# Designing a minibinder against flavodoxin

The target is flavodoxin: MSNKPIDLKKLVIYYSFEGNTRFIAEAIARSIDADILELKPKQEIASKGFMKYVWGGSQVVMKKRPELCPLDVDPLDYDVIFIGSPVWAWTFAPPLNTFFDAVKITKKKVALFSCNGGQNGKTFDNMEAVLQSNEVIGKIEFLDPLKKNKEKNAEKAEEWAKTIVNNL

The starting minibinder is: MKKLSKKEQQDVIQLFKNLVKKYPKDSDQGEIAKNLLKLTIEMFKETGIDSKELQEIKRKYLN

This is the structural model for those sequences.
Amino acid sequence: MSNKPIDLKKLVIYYSFEGNTRFIAEAIARSIDADILELKPKQEIASKGFMKYVWGGSQVVMKKRPELCPLDVDPLDYDVIFIGSPVWAWTFAPPLNTFFDAVKITKKKVALFSCNGGQNGKTFDNMEAVLQSNEVIGKIEFLDPLKKNKEKNAEKAEEWAKTIVNNL
Amino acid sequence: MKKLSKKEQQDVIQLFKNLVKKYPKDSDQGEIAKNLLKLTIEMFKETGIDSKELQEIKRKYLN
């Protein structure tokens, strides 16, 4: 049995556009009793269907840093941080650019998750490049988790998150 | 997923053509823009853009 510090503070940080990443983030947070922080752009355009990918892709190409609503918690107060994003144009979504610029996470244990519609691309590579001053302790991707095997994906997220925390 | 009109399809293609032009061909941004344009052309083949227009876009922006 692994004896971990009793008072490890855990945080799940995510951006979600159509709810897939929120669904996974909430499953993770519940399973390990973590606090949760949603990155909320101040301005979100109501996009539907294919146009969300067009808008999202252009934002990725331009490396946009959309302005975020104030953060409800300080991520630097946490010991273990889960970070999640939808995959847009084969990488993480632009609101995370703003977050990474605003909060310099260093010397933390970080676990990465993503939600995609077919390909994860360079999402984790690009997140790891930004987070290189940290210890990446896990990575997991989900394919359309609201549409495909929703309950199994919640279980997968919960089991993964518990495994991460139990191995600390 | 909603279907786009011909006008909307042309606008999307023009957006990505402009992004391909804007960034150096060998940059990460240029590469992503080219891939988005390529994907967009493939997705629109069945829906309204004729094959001559697609060939010209491929020739001009993807070679």

All structures and binding effects here are model predictions, not experimental findings.

## Step 1

We swap binder isoleucine 49 to glycine, lysine 58 to phenylalanine and leucine 62 to phenylalanine. Ile49 and Leu62 lie in loops, Lys58 in helix 3, and none touches the target steadily.

With these swaps, predicted affinity increases, and all three are carried forward. The new residues make no steady contact either. Elsewhere, binder Leu15 gains target Trp55 and Ser58, while binder Phe16 loses target Val54. The benefit may be indirect, and no single swap can claim it.

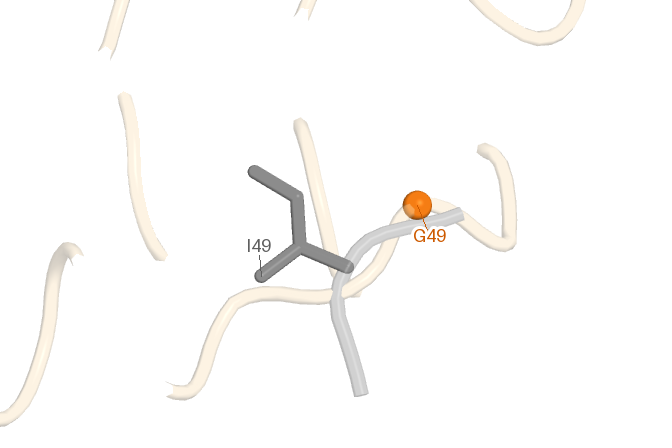
Isoleucine 49 to glycine, with the old binder laid onto the new pose, the old side chain gray and the new residue orange; target residues, blue in these close-ups, are too distant to appear. In every panel, a dashed line is a polar contact in that particular model; a bond that most other predictions lack is treated as absent in the text.

## Step 2

The binder swaps are tyrosine 23 to alanine, alanine 33 to valine and leucine 36 to tyrosine. Loop residue Tyr23 rests on target Val61 and Met62. In helix 2, Ala33 touches target Val61 and Leu36 covers target Gly57.

Modelled binding shows a large loss against the best design so far. No reliable pose emerges. Removing a ring while enlarging its neighbors may spoil the fit around target Val61.

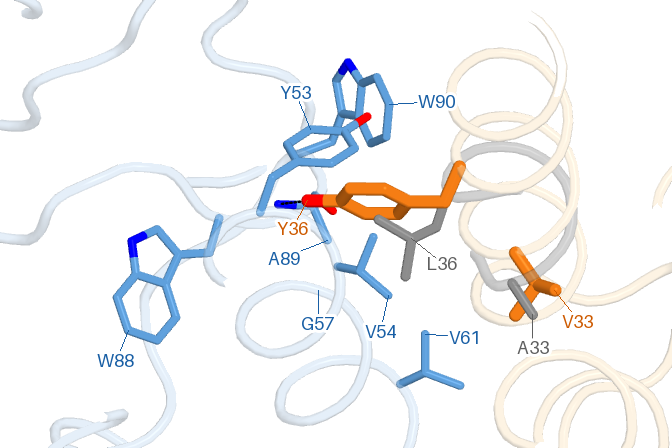
Leucine 36 to tyrosine and alanine 33 to valine, with target Gly57, Val61 and Trp90.

## Step 3

In binder helix 2, we change glutamine 29 to leucine and leucine 39 to tyrosine. Gln29 lies against target Val61 and Lys63, while Leu39 has no steady partner.

The prediction is a much worse binder, with no dependable placement. Leucine lacks glutamine's polar tip, which may matter beside a lysine, but Tyr39 could equally be responsible.

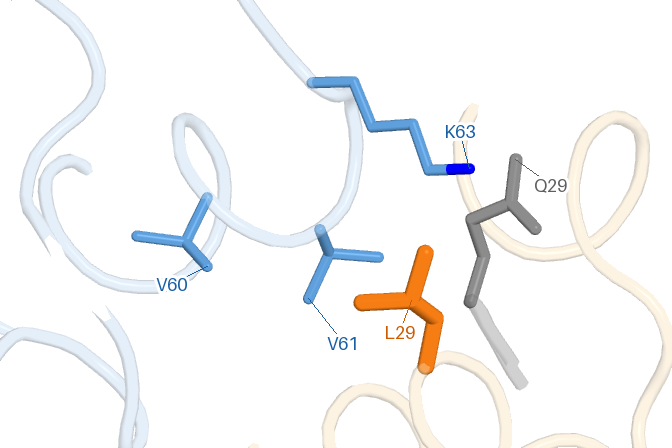
Glutamine 29 to leucine, with target Val60, Val61 and Lys63.

## Step 4

Next come methionine 43 to glutamate and phenylalanine 44 to tyrosine, also in binder helix 2. Both old residues touch target Phe50, and Met43 reaches target Tyr53 too.

The computed verdict is strongly destabilizing for binding. Glu43 keeps target Phe50 but loses Tyr53, and binder Tyr44 has no steady contact. A charge and a hydroxyl probably suit this aromatic patch poorly.

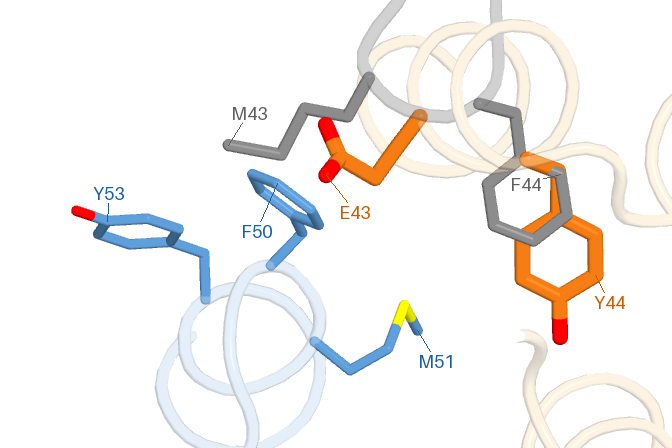
Methionine 43 to glutamate and phenylalanine 44 to tyrosine, with target Phe50, Met51 and Tyr53.

## Step 5

We swap binder methionine 1 to tryptophan, asparagine 35 to leucine and threonine 47 to tryptophan. Terminal Met1 leans on target Phe50. In helix 2, Asn35 meets target Trp90 and Thr47 grazes target Phe50.

Predicted recognition of the target is far poorer, and the model cannot settle on a pose. Two bulky tryptophans may crowd target Phe50.

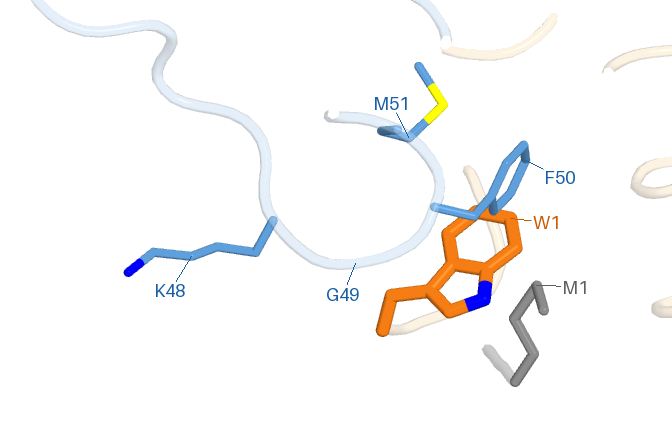
Methionine 1 to tryptophan, laid onto the earlier pose, with target Gly49, Phe50 and Met51.

## Step 6

The binder takes methionine 1 to phenylalanine, leucine 15 to serine and glutamine 29 to methionine. Met1 touches target Phe50, Leu15 in helix 1 covers target Trp55 and Ser58, and Gln29 meets target Val61 and Lys63.

With these changes, expected affinity falls sharply, and no trustworthy pose remains. Small, polar serine cannot cover a tryptophan as leucine does, which is one plausible cause.

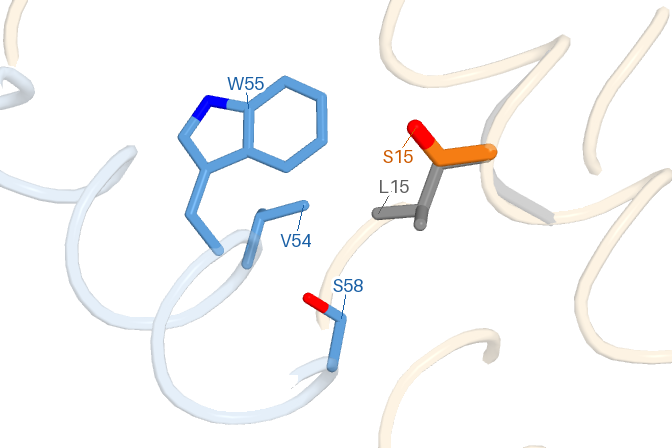
Leucine 15 to serine, laid onto the earlier pose, with target Val54, Trp55 and Ser58.

## Step 7

Here the binder swaps are aspartate 11 to serine, glutamine 29 to glutamate and asparagine 35 to glutamate. Asp11, in helix 1, touches target Trp55. Gln29 contacts target Val61 and Lys63, and Asn35 contacts target Trp90.

Computed binding is far below that of the best design so far, and the pose is uncertain. Glu29 could in principle pair with target Lys63, but placing charges against valine and tryptophan may cost more than it returns.

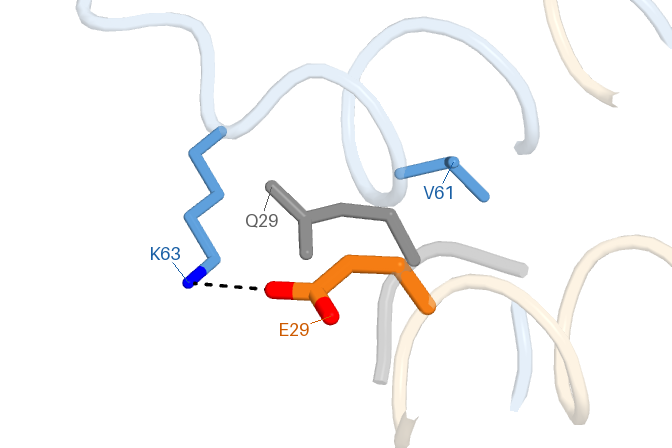
Glutamine 29 to glutamate, with target Val61 and Lys63.

## Step 8

We change binder tyrosine 23 to tryptophan, isoleucine 32 to valine and phenylalanine 44 to tryptophan. Tyr23 covers target Val61 and Met62, Ile32 in helix 2 covers target Val60 and Val61, and Phe44 meets target Phe50.

The model gives a much weaker binder that it cannot place reliably. All three swaps keep the general chemistry but alter size, suggesting that shape matters at one or more of these sites.

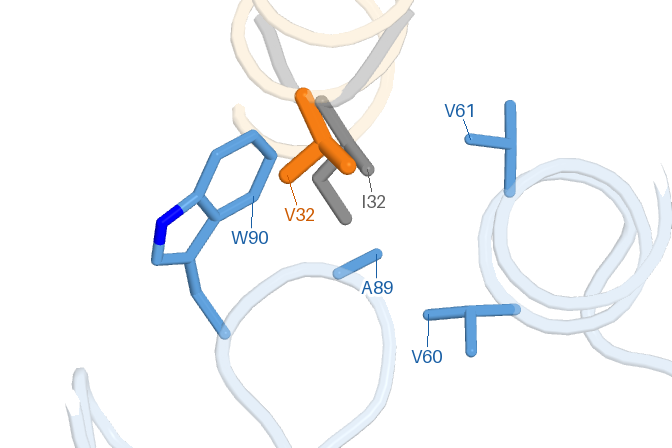
Isoleucine 32 to valine, with target Val60, Val61 and Trp90.

## Step 9

The binder swaps are glutamine 10 to glutamate, aspartate 28 to glutamate and tyrosine 61 to histidine, in helices 1, 2 and 3 respectively. None of the old residues has a steady target contact.

The predicted effect is stabilizing for binding, so all three join the best design so far. Binder Glu28 forms a salt bridge with target Lys63, probably because it reaches one carbon farther than aspartate. Binder Glu10 and His61 make no steady contact, though their contribution cannot be excluded.

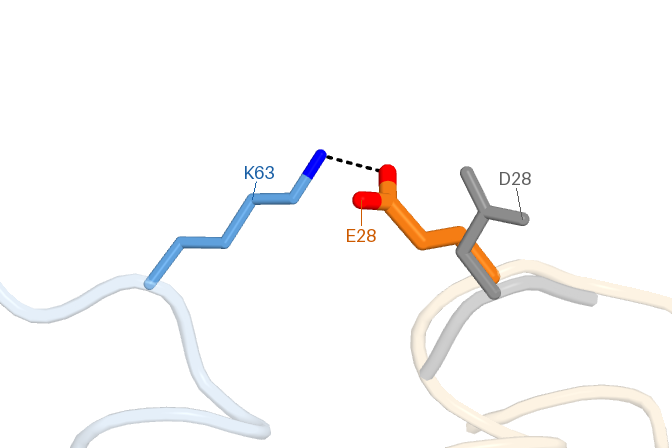
Aspartate 28 to glutamate, with target Lys63.

## Step 10

We swap binder glutamine 29 to valine and asparagine 35 to methionine. Gln29 sits against target Val61 and Lys63, and Asn35 against target Trp90.

Modelled recognition is much poorer, with no convincing pose. Both swaps remove a neutral amide. Gln29 has now given way to nonpolar and charged residues without success, hinting that its amide matters, although it has never been changed alone.

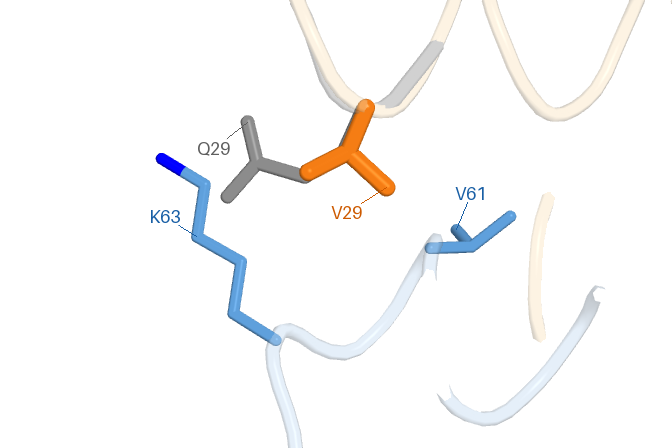
Glutamine 29 to valine, laid onto the earlier pose, with target Val61 and Lys63.

## Step 11

Now the binder takes leucine 19 to isoleucine in helix 1, tyrosine 23 to phenylalanine and alanine 33 to isoleucine. All three old residues touch target Val61, and Tyr23 also touches target Met62.

Under these swaps, predicted affinity drops steeply. All three still reach target Val61, and Ile19 adds target Ser58 and Met62. However, Phe23 loses Met62, and binder Glu28 and Gln29 both lose target Lys63. Extra bulk around the valine may displace these neighbors.

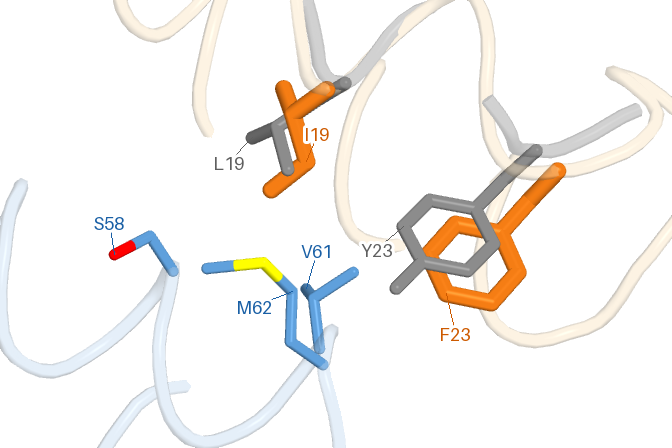
Leucine 19 to isoleucine and tyrosine 23 to phenylalanine, with target Ser58, Val61 and Met62.

## Step 12

We change binder glutamate 8 to tyrosine and methionine 43 to alanine. Glu8, in helix 1, only brushes target Met51, while Met43 rests on target Phe50.

Predicted binding suffers a large loss, and no pose is credible. As in step 4, losing methionine's long nonpolar chain may hurt, though the new tyrosine could also interfere.

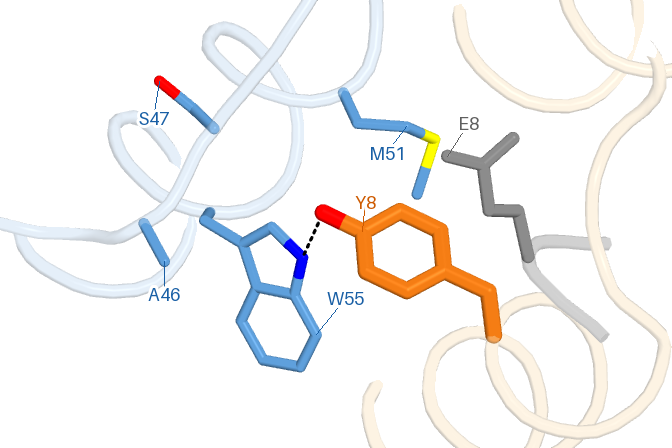
Glutamate 8 to tyrosine, with target Ser47, Met51 and Trp55.

## Step 13

The binder swaps are valine 12 to proline in helix 1 and glutamate 53 to lysine in helix 3. Val12 touches target Met51 and Val54, while Glu53 has no steady partner.

The prediction is a much better binder, and both swaps are kept. Pro12 retains valine's partners and Lys53 makes no steady contact, but the pose shifts. Binder Phe16 regains target Val54, binder Leu19 regains target Ser58, and binder Glu28 hydrogen-bonds to target Asn126. Binder Leu15 loses target Trp55.

In this design, helix 3 and the tail lie along the target, with Phe58, His61 and Phe62 all engaged. Proline often disturbs helices and may help reseat the binder, but its effect cannot be separated from the charge reversal.

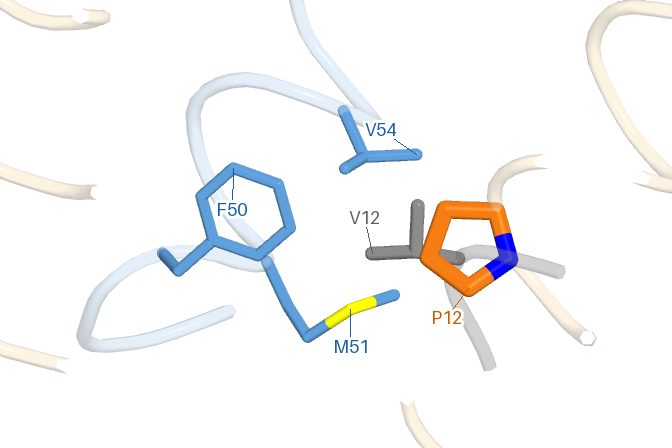
Valine 12 to proline, with target Phe50, Met51 and Val54.

## Step 14

We swap binder isoleucine 32 to methionine, leucine 36 to glycine and glutamine 55 to leucine. Ile32 contacts target Val60, Val61 and Trp90, and Leu36 contacts target Gly57, Ala89 and Trp90. Gln55, in helix 3, meets target Gly49, Phe50 and Tyr53.

The modelled effect on binding is severely destabilizing, leaving no reliable pose. Glycine removes a nonpolar side chain and tends to loosen helices, making it a likely contributor.

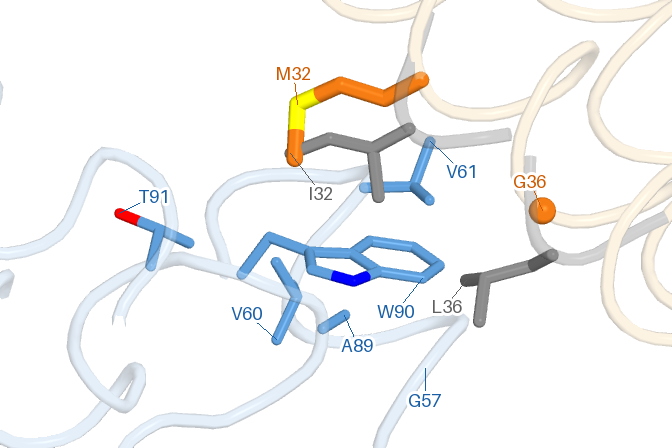
Isoleucine 32 to methionine and leucine 36 to glycine, laid onto the earlier pose, with target Gly57, Val61 and Trp90.

## Step 15

The binder takes leucine 36 to phenylalanine and phenylalanine 62 to valine. Both old residues touch target Gly57 and Ala89. Leu36 also reaches target Trp90, and Phe62 reaches target Tyr53, Gly56 and Trp88.

Computed recognition is poorer. Phe36 keeps leucine's partners, while Val62 gains target Phe17 but loses target Gly57 and Ala89. Glycines leave room that a ring can fill, and valine is probably too small for it.

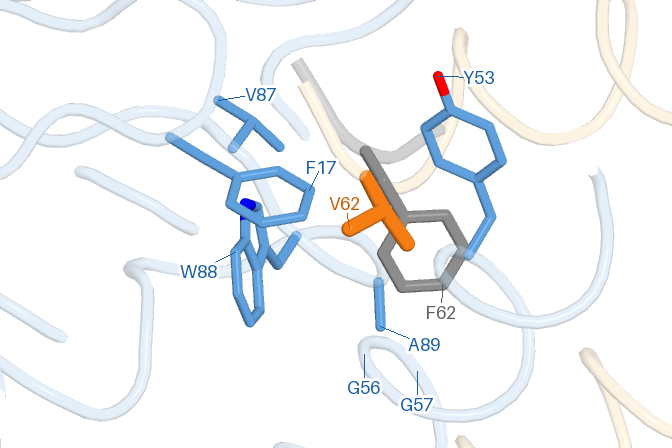
Phenylalanine 62 to valine, with target Phe17, Tyr53, Gly57, Trp88 and Ala89.

## Step 16

We change binder asparagine 35 to isoleucine and leucine 36 to tryptophan. Both old residues lie against target Trp90, and Leu36 also covers target Gly57 and Ala89.

With this pair, affinity is expected to decrease greatly. Ile35 keeps target Trp90, but Trp36 loses it, and binder Phe62 loses target Ala89. Tryptophan may overfill the space shared by binder positions 36 and 62.

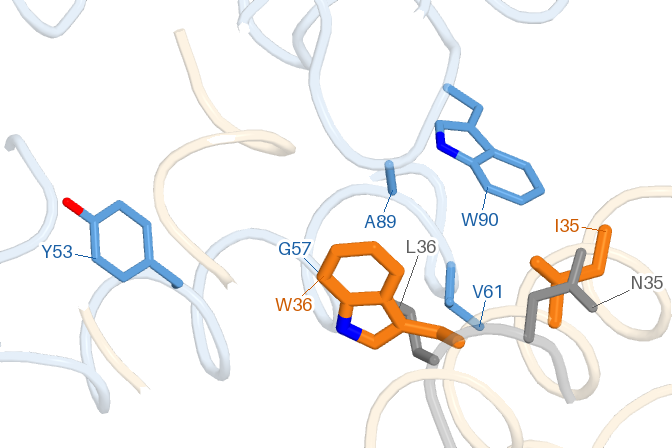
Leucine 36 to tryptophan and asparagine 35 to isoleucine, with target Gly57, Ala89 and Trp90.

## Step 17

The binder swaps are phenylalanine 16 to methionine and arginine 59 to tyrosine. Phe16, in helix 1, touches target Val54. Arg59, in helix 3, forms a salt bridge with target Asp144 and lies against target Tyr53 and the like-charged Lys147.

Modelled binding falls below that of the best design so far. Met16 keeps target Val54. Tyr59 hydrogen-bonds to target Asn20 and Asp144 but gives up the salt bridge and target Tyr53. That charge pair may be worth more than the relief from repulsion.

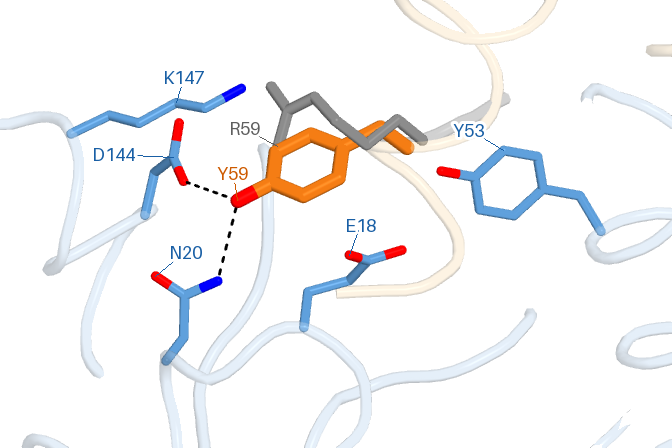
Arginine 59 to tyrosine, with target Asn20, Tyr53, Asp144 and Lys147.

## Step 18

We swap binder tyrosine 23 to arginine and leucine 54 to aspartate. Tyr23 rests on target Val61, and Leu54, in helix 3, on target Phe50.

The predicted result is a worse binder. Arg23 touches target Val61 and Met62 and hydrogen-bonds to the Val61 backbone. Asp54 stays against target Phe50, while binder Leu4 loses it. A carboxylate beside that ring may cost more than the new bond provides.

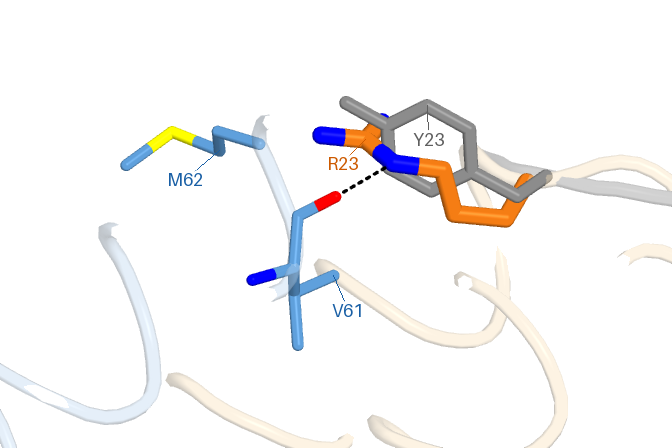
Tyrosine 23 to arginine, with target Val61 and Met62.

## What this target wants

The best design overall comes from step 13 and carries the swaps of steps 1, 9 and 13. It has a confidently modelled interface and is predicted to bind far better than the start.

Its sequence is: MKKLSKKEQEDPIQLFKNLVKKYPKDSEQGEIAKNLLKLTIEMFKETGGDSKKLQEIFRKHFN

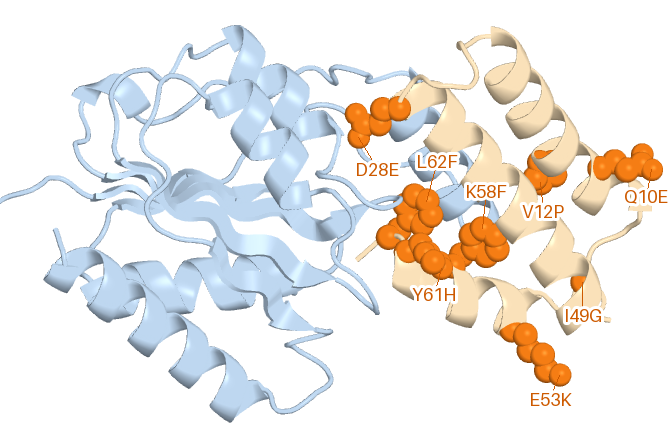
The final complex, with the target pale blue, the binder pale orange and side chains that differ from the start as orange spheres.

Because swaps always came in groups, preferences at single positions are inferences. The predictions favor nonpolar cover for target Phe50 from binder Leu4, Phe44, Leu54 and Phe58, and for target Val54 from binder Pro12 and Phe16. Around target Val61 they favor a close fit from binder Leu19, Tyr23, Ile32 and a small Ala33. Near target Gly57 and Ala89, they favor a medium-sized leucine at binder position 36 and an aromatic ring at 62.

Polar groups complete the modelled interface. Neutral amides are favored at binder 29, which hydrogen-bonds to the target Val61 backbone, and at binder 35, beside target Trp90. Binder Glu28, Glu31 and Arg59 pair with target Asn126, Lys122 and Asp144 respectively. Binder residues 60, 61 and 63 make backbone hydrogen bonds with target Gly117, Ala89 and Val87.

The predictions argue against charges beside target Phe50, extra bulk around target Val61, and either enlarging or removing the side chain of binder Leu36. Every predicted gain leaves the helix 2 residues facing target Val61 and Trp90 unchanged and includes swaps at positions that had no steady target contact.